The target is a transcriptional regulator of the ArsR family from Bacillota, or possibly one domain of it.

Target sequence: MGNEHNALACGNFIEDSIDFDFYKALFDPVRSKILVYIASSGKKSVNEIAENFTQDRSVISRHLDLMSRYGIISKTKINRYVFYEVNSTFILDKFEETTENLKRLLEITKSK

Starting minibinder sequence: QKYPISPEQRERAERFRERFPDDEAAQELYKKFMATGDPAFYRAIKFYDENPNSPSAKFLLALFANQ

Backbone model:
């Protein structure tokens, strides 16, 4: 009744506490460089981004689509042009959530 | 400045500026917060002040400082 239940609860809490897919989308070497570029340069189109990277446009586009799916960047449409920008507050929301959840996990393991 | 800055927010932002005097991203984030009052910049200041020097916190700081 004791340690088995605590181990199951701890394992489930870890899986619910850390959005691993989000962080895999965020911390890719190429995507991280794209993010810093957009953050410093403002709203950018796929073509403008691709001009600053060695990867071709289709590779850049797939990176942007993935990051957009996970909320890391946002699309905005101005007239006929599509621009991407970093959703820094959403990223901060995730960091705060993860930090808070990890603090709770530490309390559970200490109280065993 | 679009958002009012409370006395509590001002005090934390000033302490943050003094705490990280050689960190260019921290200084830039302070300036952007004081210029706008934007609560998103304040949240970033608070997060870094509470979780300093980790690689993820530095990455976050760079994102906000460059906006």
């Amino acid at each position: 009744m004791g340690n088995e239940h605590n181990a199951l609860a701890c394992g489930n809490f870890i899986e619910d506490s850390i959005d691993f897919d989000f962080y895999k989308a965020l911390f890719d070497p190429v995507r991280s460089k794209i993010l810093v570029y957009i953050a410093s340069s403002g709203k950018k189109s796929v073509n403008e981004i691709a001009e600053n990277f060695t990867q071709d446009r289709s590779v850049i586009s797939r990176h942007l689509d993935l990051m957009s799916r996970y909320g890391i960047i946002s699309k905005t449409k101005i007239n006929r042009y599509v621009f991407y920008e970093v959703n820094s507050t959403f990223i901060l929301d995730k960091f705060e959530e993860t930090t808070e959840n990890l603090k709770r996990l530490l309390e559970i393991t200490k109280s065993k | 400045q679009k958002y009012p800055i409370s006395p509590e927010q001002r005090e934390r932002a000033e302490r943050f500026r003094e705490r990280f005097p050689d960190d260019e991203a921290a200084q830039e984030l302070y300036k952007k917060f004081m210029a706008t009052g934007d609560p998103a910049f304040y949240r970033a200041i608070k997060f870094y002040d509470e979780n300093p020097n980790s690689p993820s916190a530095k990455f976050l700081l760079a994102l906000f400082a460059n906006q």

All structures and outcomes described here are computed predictions, and none has been measured in the laboratory.

The first candidate, A62I, is predicted to improve binding. Ala62, in helix 4 of the binder, has no persistent contact with the target, whereas isoleucine just reaches the target's Val36. The longer, branched side chain probably extends the hydrophobic surface shared by the two proteins. This candidate becomes the incumbent.

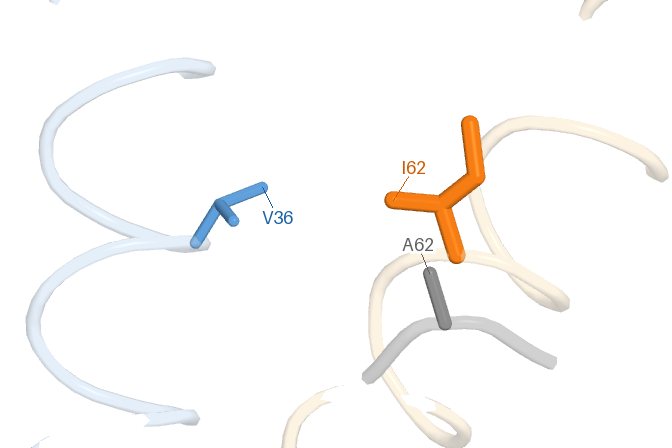
A62I beside the target's Val36, with the old side chain in gray, the new one in orange and target residues in blue. In every panel, a dashed line is a polar contact in that particular model; a bond that most other predictions lack is treated as absent in the text.

A35E/S56Q/F59T falls far behind the incumbent in the prediction. Position 35, in binder helix 2, stays away from the target, and in helix 4 Gln56 lies against the target's Phe27 and Phe95 as serine did. The conspicuous change is at position 59: phenylalanine covers the target's Leu26, Phe27, Ser32 and Leu35, while threonine retains only Phe27. Losing the ring may be costly here, although the edits are not separated.

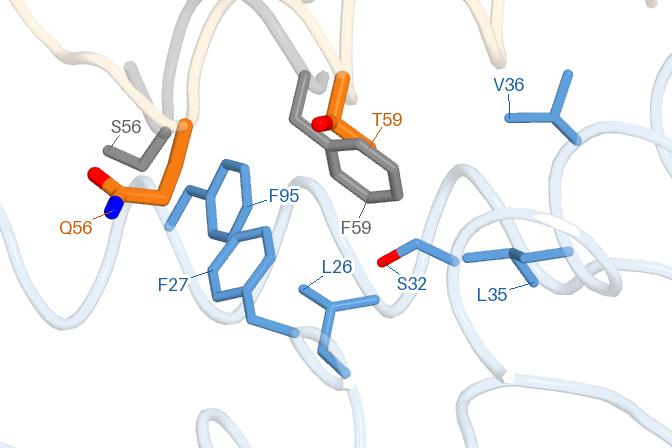
F59T and S56Q with the target's Leu26, Phe27, Ser32, Leu35, Val36 and Phe95.

S56M/A57L is predicted to impair binding severely. In the incumbent's helix 4, Ser56 rests against the target's Phe27 and Phe95, and Ala57 grazes Phe95. Larger hydrophobic residues might seem suited to these rings, but the candidate cannot be placed reliably on the target. Crowding is a possible cause, and either edit could be responsible.

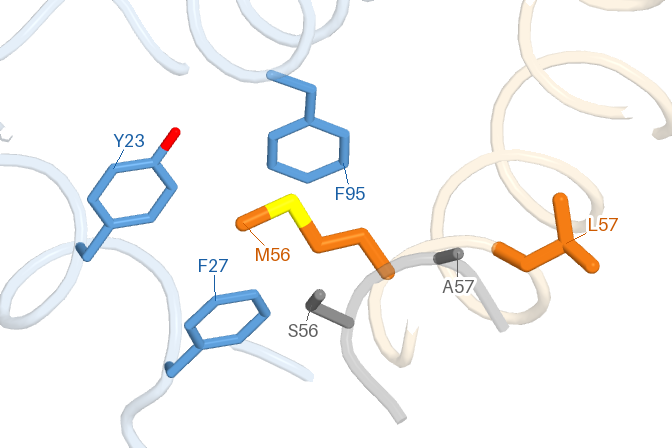
S56M and A57L near the target's Tyr23, Phe27 and Phe95.

With L63A, the design comes out far behind in the prediction. Leu63, in binder helix 4, fits against the target's Leu35 and Val86; alanine keeps only Val86. Contacts shift elsewhere too, with the binder's Phe47 leaving the target's Glu96 and its Asn66 forming a hydrogen bond to the backbone of the target's Ala39. The leucine appears to fill a hydrophobic space for which a methyl group is too small.

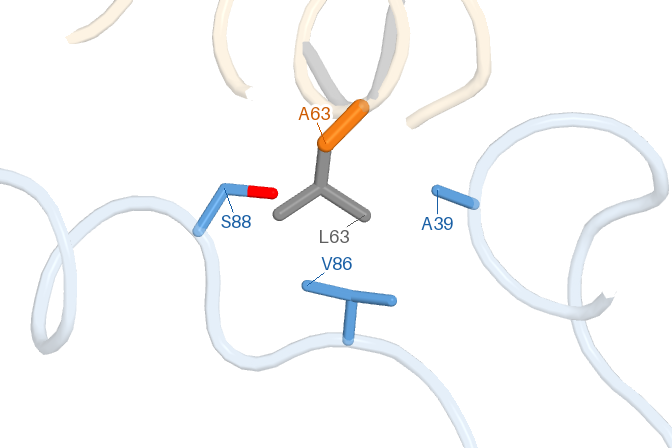
L63A near the target's Ala39, Val86 and Ser88, with the old binder superposed on the new pose.

Predicted binding is also greatly impaired by E28R/S56Q/F59T, for which no dependable complex emerges. Glu28, in binder helix 2, has no lasting contact to lose. The helix 4 edits, which replace residues touching the target's Phe27 and its neighbours, are shared with an earlier unfavorable candidate and are the likelier source of the loss.

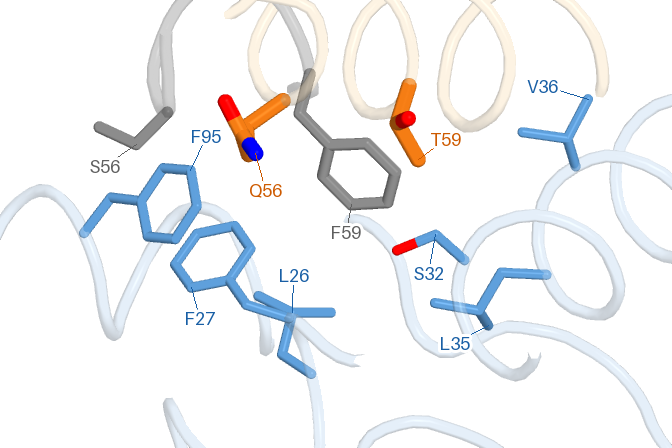
F59T and S56Q shown with Leu26, Phe27, Ser32, Leu35, Val36 and Phe95 of the target.

D22G/K46R/S56Q comes out ahead in the prediction. Binder loop position 22 is clear of the target before and after. In helix 3, Arg46 brushes the target's Glu96, which lysine did not steadily reach, while Gln56 keeps the target's Phe27 but leaves Phe95. A positive guanidinium group near a carboxylate is a plausible benefit, but no single edit can be credited. All three pass into the new incumbent.

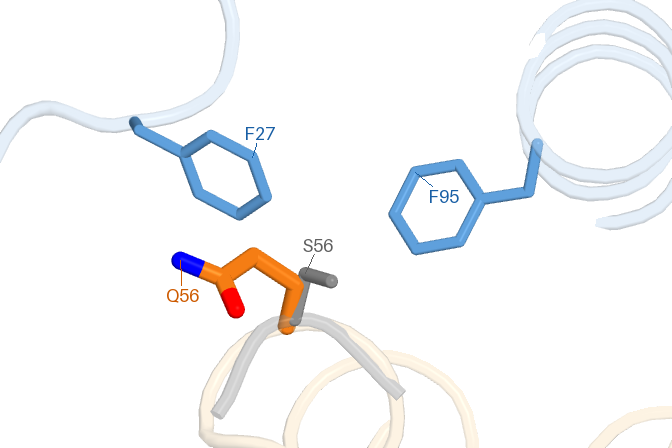
S56Q beside the target's Phe27 and Phe95.

N51L/F59I/Q67Y is predicted to impair binding substantially. Binder loop position 51 loses its faint contact with the target's Thr99. Ile59 keeps the target's Leu35 and finds Phe95, but gives up Leu26, Phe27 and Ser32. At the binder's C terminus, Gln67 touches the target's Ala39 and hydrogen-bonds to Ser88, whereas tyrosine merely leans on Ser88. Both the lost packing and the lost hydrogen bond may contribute.

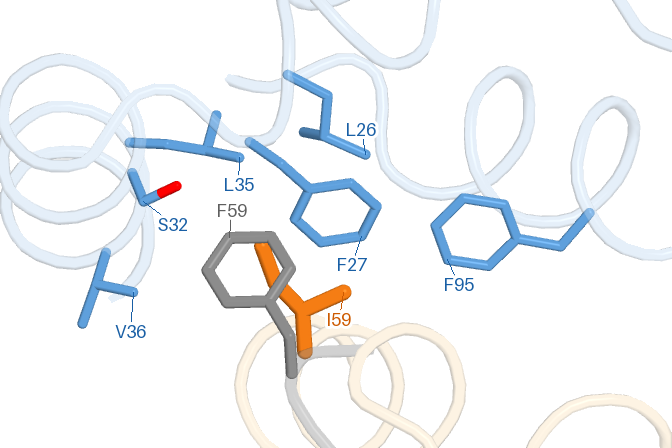
F59I among the target's Leu26, Phe27, Ser32, Leu35, Val36 and Phe95.

The prediction puts A35E/A57G behind the incumbent. Binder position 35 again makes no contact, and Gly57 loses alanine's light touch on the target's Phe95. Nearby, the binder's Gln56 moves from the target's Phe27 to Phe95, and its Phe59 exchanges Ser32 for Phe95. Glycine may loosen helix 4 and let it settle differently, to no advantage in this sequence.

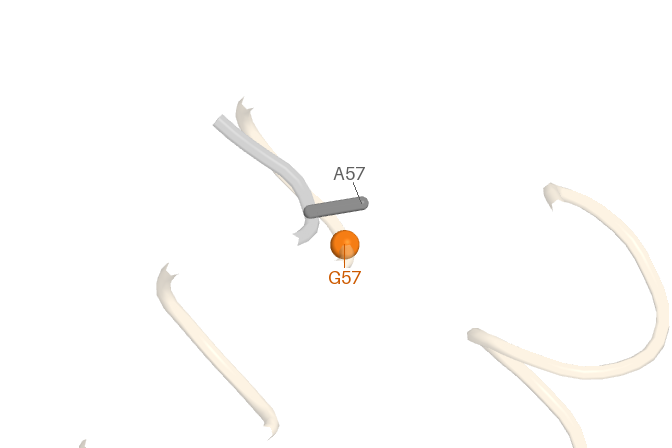
A57G, with no target residue near enough to be drawn.

P21G/N53D is likewise predicted to impair binding. Both positions lie in binder loops and have no regular contact with the target in either form. Even so, the binder's Phe59 loses the target's Phe27 and Ser32, and its Leu63 loses Leu35. The effect is presumably indirect, perhaps through added flexibility or altered charge.

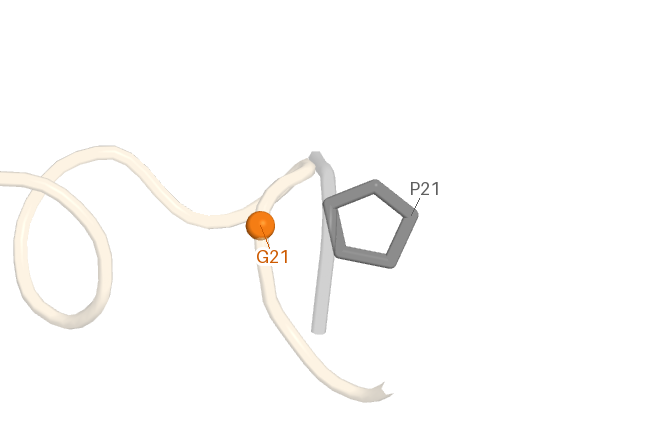
P21G, with the old binder superposed on the new pose and no target residue within drawing range.

A35E alone leaves predicted binding essentially unchanged, and the incumbent stays. Neither alanine nor glutamate at this helix 2 position engages the target. This suggests that the earlier losses involving A35E arose from the accompanying edits, namely S56Q/F59T in one case and A57G in the other.

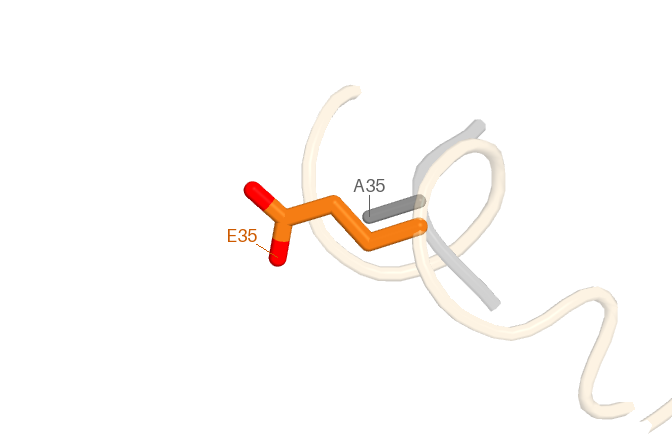
A35E, with no target residue close enough to appear.

On its own, F59T comes out far behind in the prediction. Without the phenylalanine spanning the target's Leu26, Phe27, Ser32 and Leu35, the binder has no well-defined position on the target. In the incumbent's setting, a small polar side chain apparently cannot stand in for that broad hydrophobic contact.

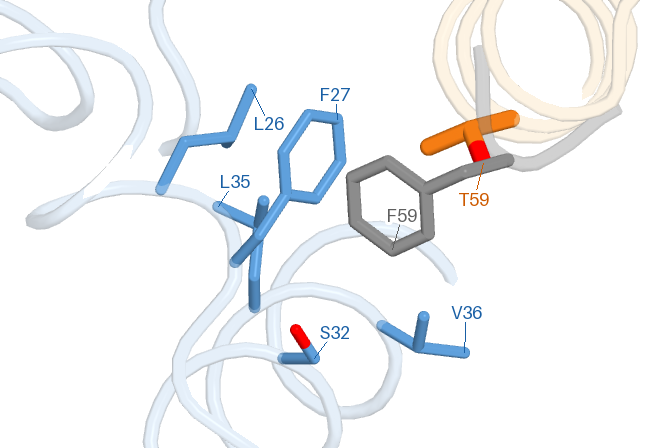
F59T with the target's Leu26, Phe27, Ser32, Leu35 and Val36.

R43Q is predicted to impair binding sharply. Arg43, in binder helix 3, lays its side chain against the target's Leu92 and forms salt bridges with Asp93 and Glu96. Glutamine still touches Leu92 and hydrogen-bonds to both acids, but it is neutral. Because the partners are preserved, the comparison points to the positive charge as what this acidic patch needs.

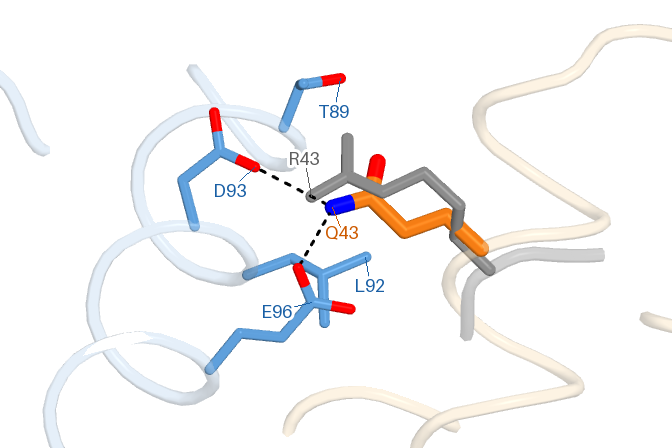
R43Q facing the target's Thr89, Leu92, Asp93 and Glu96.

For K2R/F59T, the prediction is again far behind the incumbent, with no trustworthy binding geometry. Lys2, in the binder's N-terminal loop, does not engage the target, and arginine preserves its charge. The result resembles that of F59T alone, so this conservative edit seems not to make up for the missing ring.

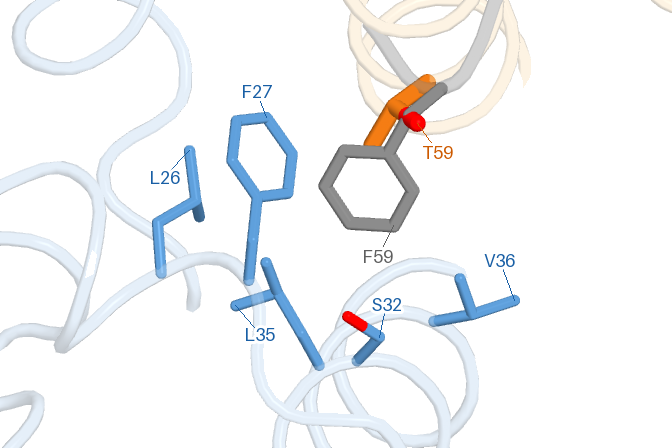
F59T beside Leu26, Phe27, Ser32, Leu35 and Val36 of the target.

A44Y/Q56L/L63D greatly impairs predicted binding and leaves the binder's placement uncertain. In the incumbent, Ala44 of helix 3 skims the target's Leu92, Gln56 rests on its Phe27, and Leu63 meets its Leu35 and Val86. Aspartate would bring a charge into that last hydrophobic site, and tyrosine may be too bulky at position 44, but their effects cannot be disentangled.

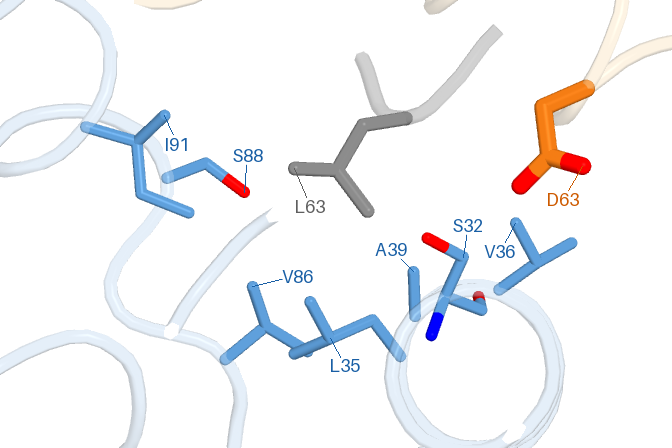
L63D superposed on the earlier pose, among the target's Ser32, Leu35, Val36, Ala39, Val86, Ser88 and Ile91.

R43M/L63D also ends up far behind in the prediction, without a credible complex. Methionine at binder position 43 could in principle cover the target's Leu92 but cannot form salt bridges with Asp93 or Glu96. Aspartate at position 63 is ill suited to the target's Leu35 and Val86. The candidate thus removes a charge from an acidic site and adds one to a nonpolar site.

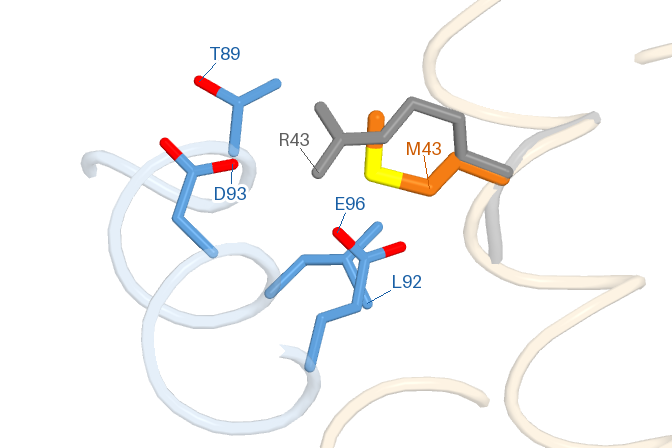
R43M superposed on the earlier pose, with the target's Thr89, Leu92, Asp93 and Glu96.

R12L/E28R makes no appreciable difference to predicted binding and is not carried forward. These positions, in binder helices 1 and 2, stay out of steady contact with the target. Their tolerance of such different chemistry supports the view that E28R was not the main problem in E28R/S56Q/F59T.

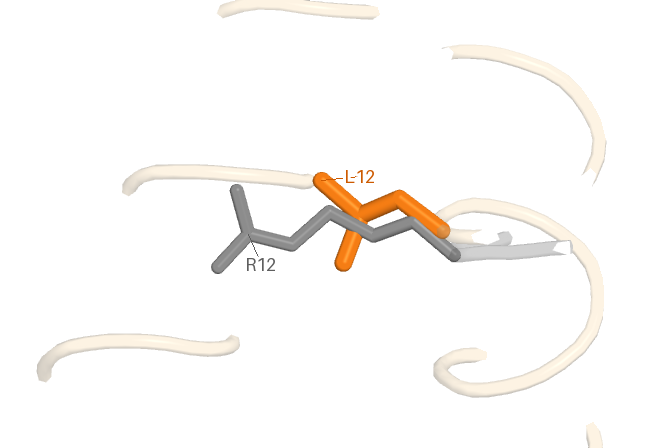
R12L, with no target residue near enough to be shown.

A large impairment of binding is predicted for R43N/Q56M/L63N, which yields no reliable arrangement of the two proteins. Asn43 lacks arginine's reach and charge for the target's Asp93 and Glu96, Met56 replaces the glutamine on the target's Phe27, and Asn63 offers a polar amide to the target's Leu35 and Val86. The result fits the single edits at positions 43 and 63 but says little about methionine at 56.

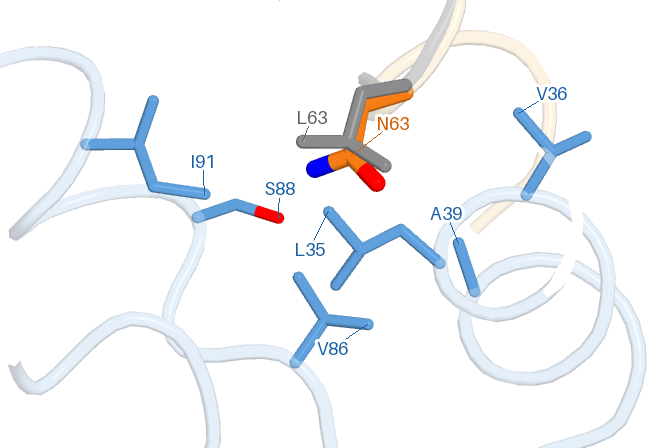
L63N superposed on the earlier pose, with the target's Leu35, Val36, Ala39, Val86, Ser88 and Ile91.

A57G/F59T is predicted to improve binding and becomes the incumbent. Gly57 has no steady target contact, and Thr59 abandons the target's Leu26, Phe27, Ser32 and Leu35 for Phe95. Elsewhere, the binder's Gln56 gains Phe95, its Leu63 gains Ser88, and its Arg46 now forms a salt bridge with Glu96. The binder's Phe47 lets go of the target's Leu92 and Glu96, and its Gln67 of Ala39.

The pairing is instructive, because F59T alone and A57G alongside the neutral A35E are both unfavorable. Together, the smaller residues may let helix 4 settle against the target's Phe95 in a way that neither achieves separately, although the contacts do not establish this mechanism.

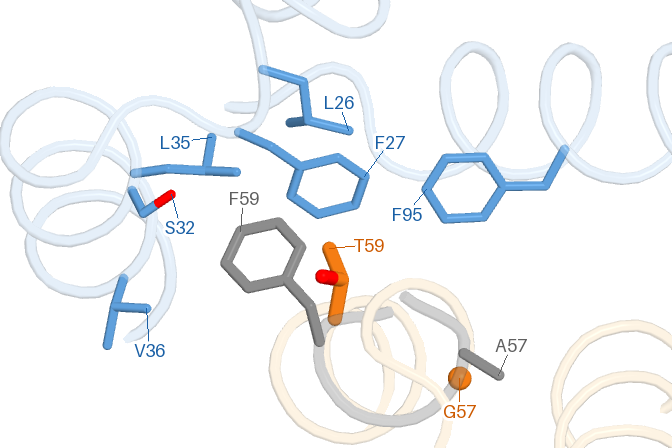
F59T and A57G with the target's Leu26, Phe27, Ser32, Leu35, Val36 and Phe95.

A40G/R43M/F64M comes out far behind this incumbent in the prediction and has no secure position on the target. The edits remove Ala40 of binder helix 3, which lightly touches the target's Thr89 and Leu92, the salt-bridging Arg43, and Phe64 of helix 4, which lies on the target's Ser88 and Leu92. Losing the charge may suffice, given R43Q, so the importance of the other positions remains open.

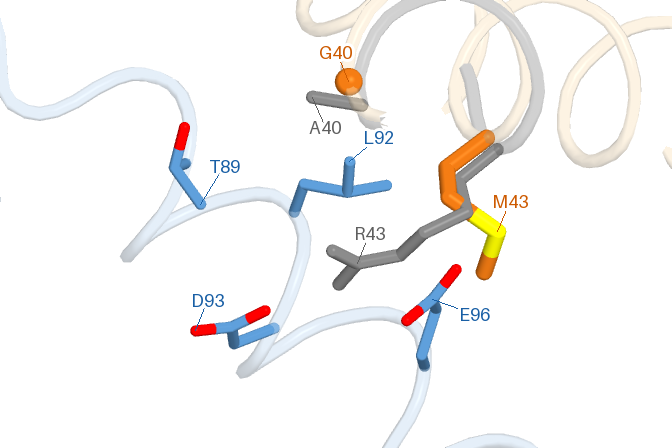
R43M and A40G superposed on the earlier pose, near the target's Thr89, Leu92, Asp93 and Glu96.

The best design overall carries D22G/K46R/S56Q/A57G/F59T/A62I. It is predicted to bind far better than the starting design, with a confidently modelled interface.

Final sequence: QKYPISPEQRERAERFRERFPGDEAAQELYKKFMATGDPAFYRAIRFYDENPNSPQGKTLLILFANQ

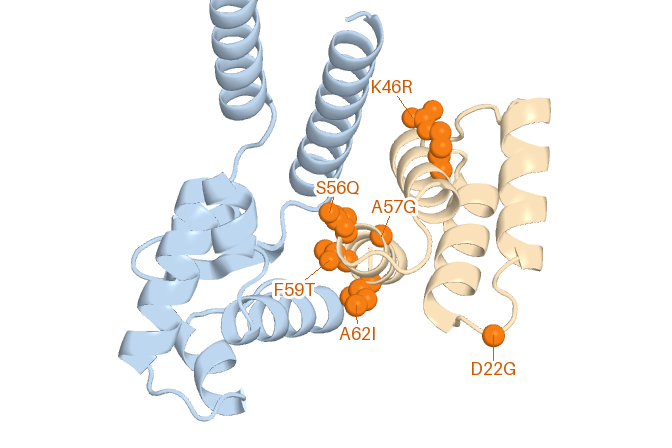
The whole final complex, with the target in pale blue, the binder in pale orange and the side chains that differ from the start as orange spheres.

Against this target, the predictions favor a binder that combines positive charge on helix 3 with hydrophobic packing from helix 4. Position 43 needs arginine, among the residues tried, to pair with the target's Asp93 and Glu96, and Arg46 adds to the pairing with Glu96. Position 63 needs a sizeable nonpolar side chain such as leucine for the target's Leu35, Val86 and Ile91, and isoleucine at 62 extends the packing to Val36. The binder's Phe47, Leu60 and Phe64 cover the surface around the target's Leu92 and Phe95, while its Gln67 hydrogen-bonds to Ser88, though none of these is tested alone.

Near the target's Phe27 and Phe95, the predictions favor choosing binder residues together: alongside Gln56, Ala57 goes with Phe59, while Gly57 with Thr59 does better still. They argue against taking only half of that pair, enlarging positions 56 and 57 together, neutralizing position 43, or making position 63 small or polar. The edits tried in helices 1 and 2 offer no predicted gain, and even loops away from the interface cannot be assumed free to change.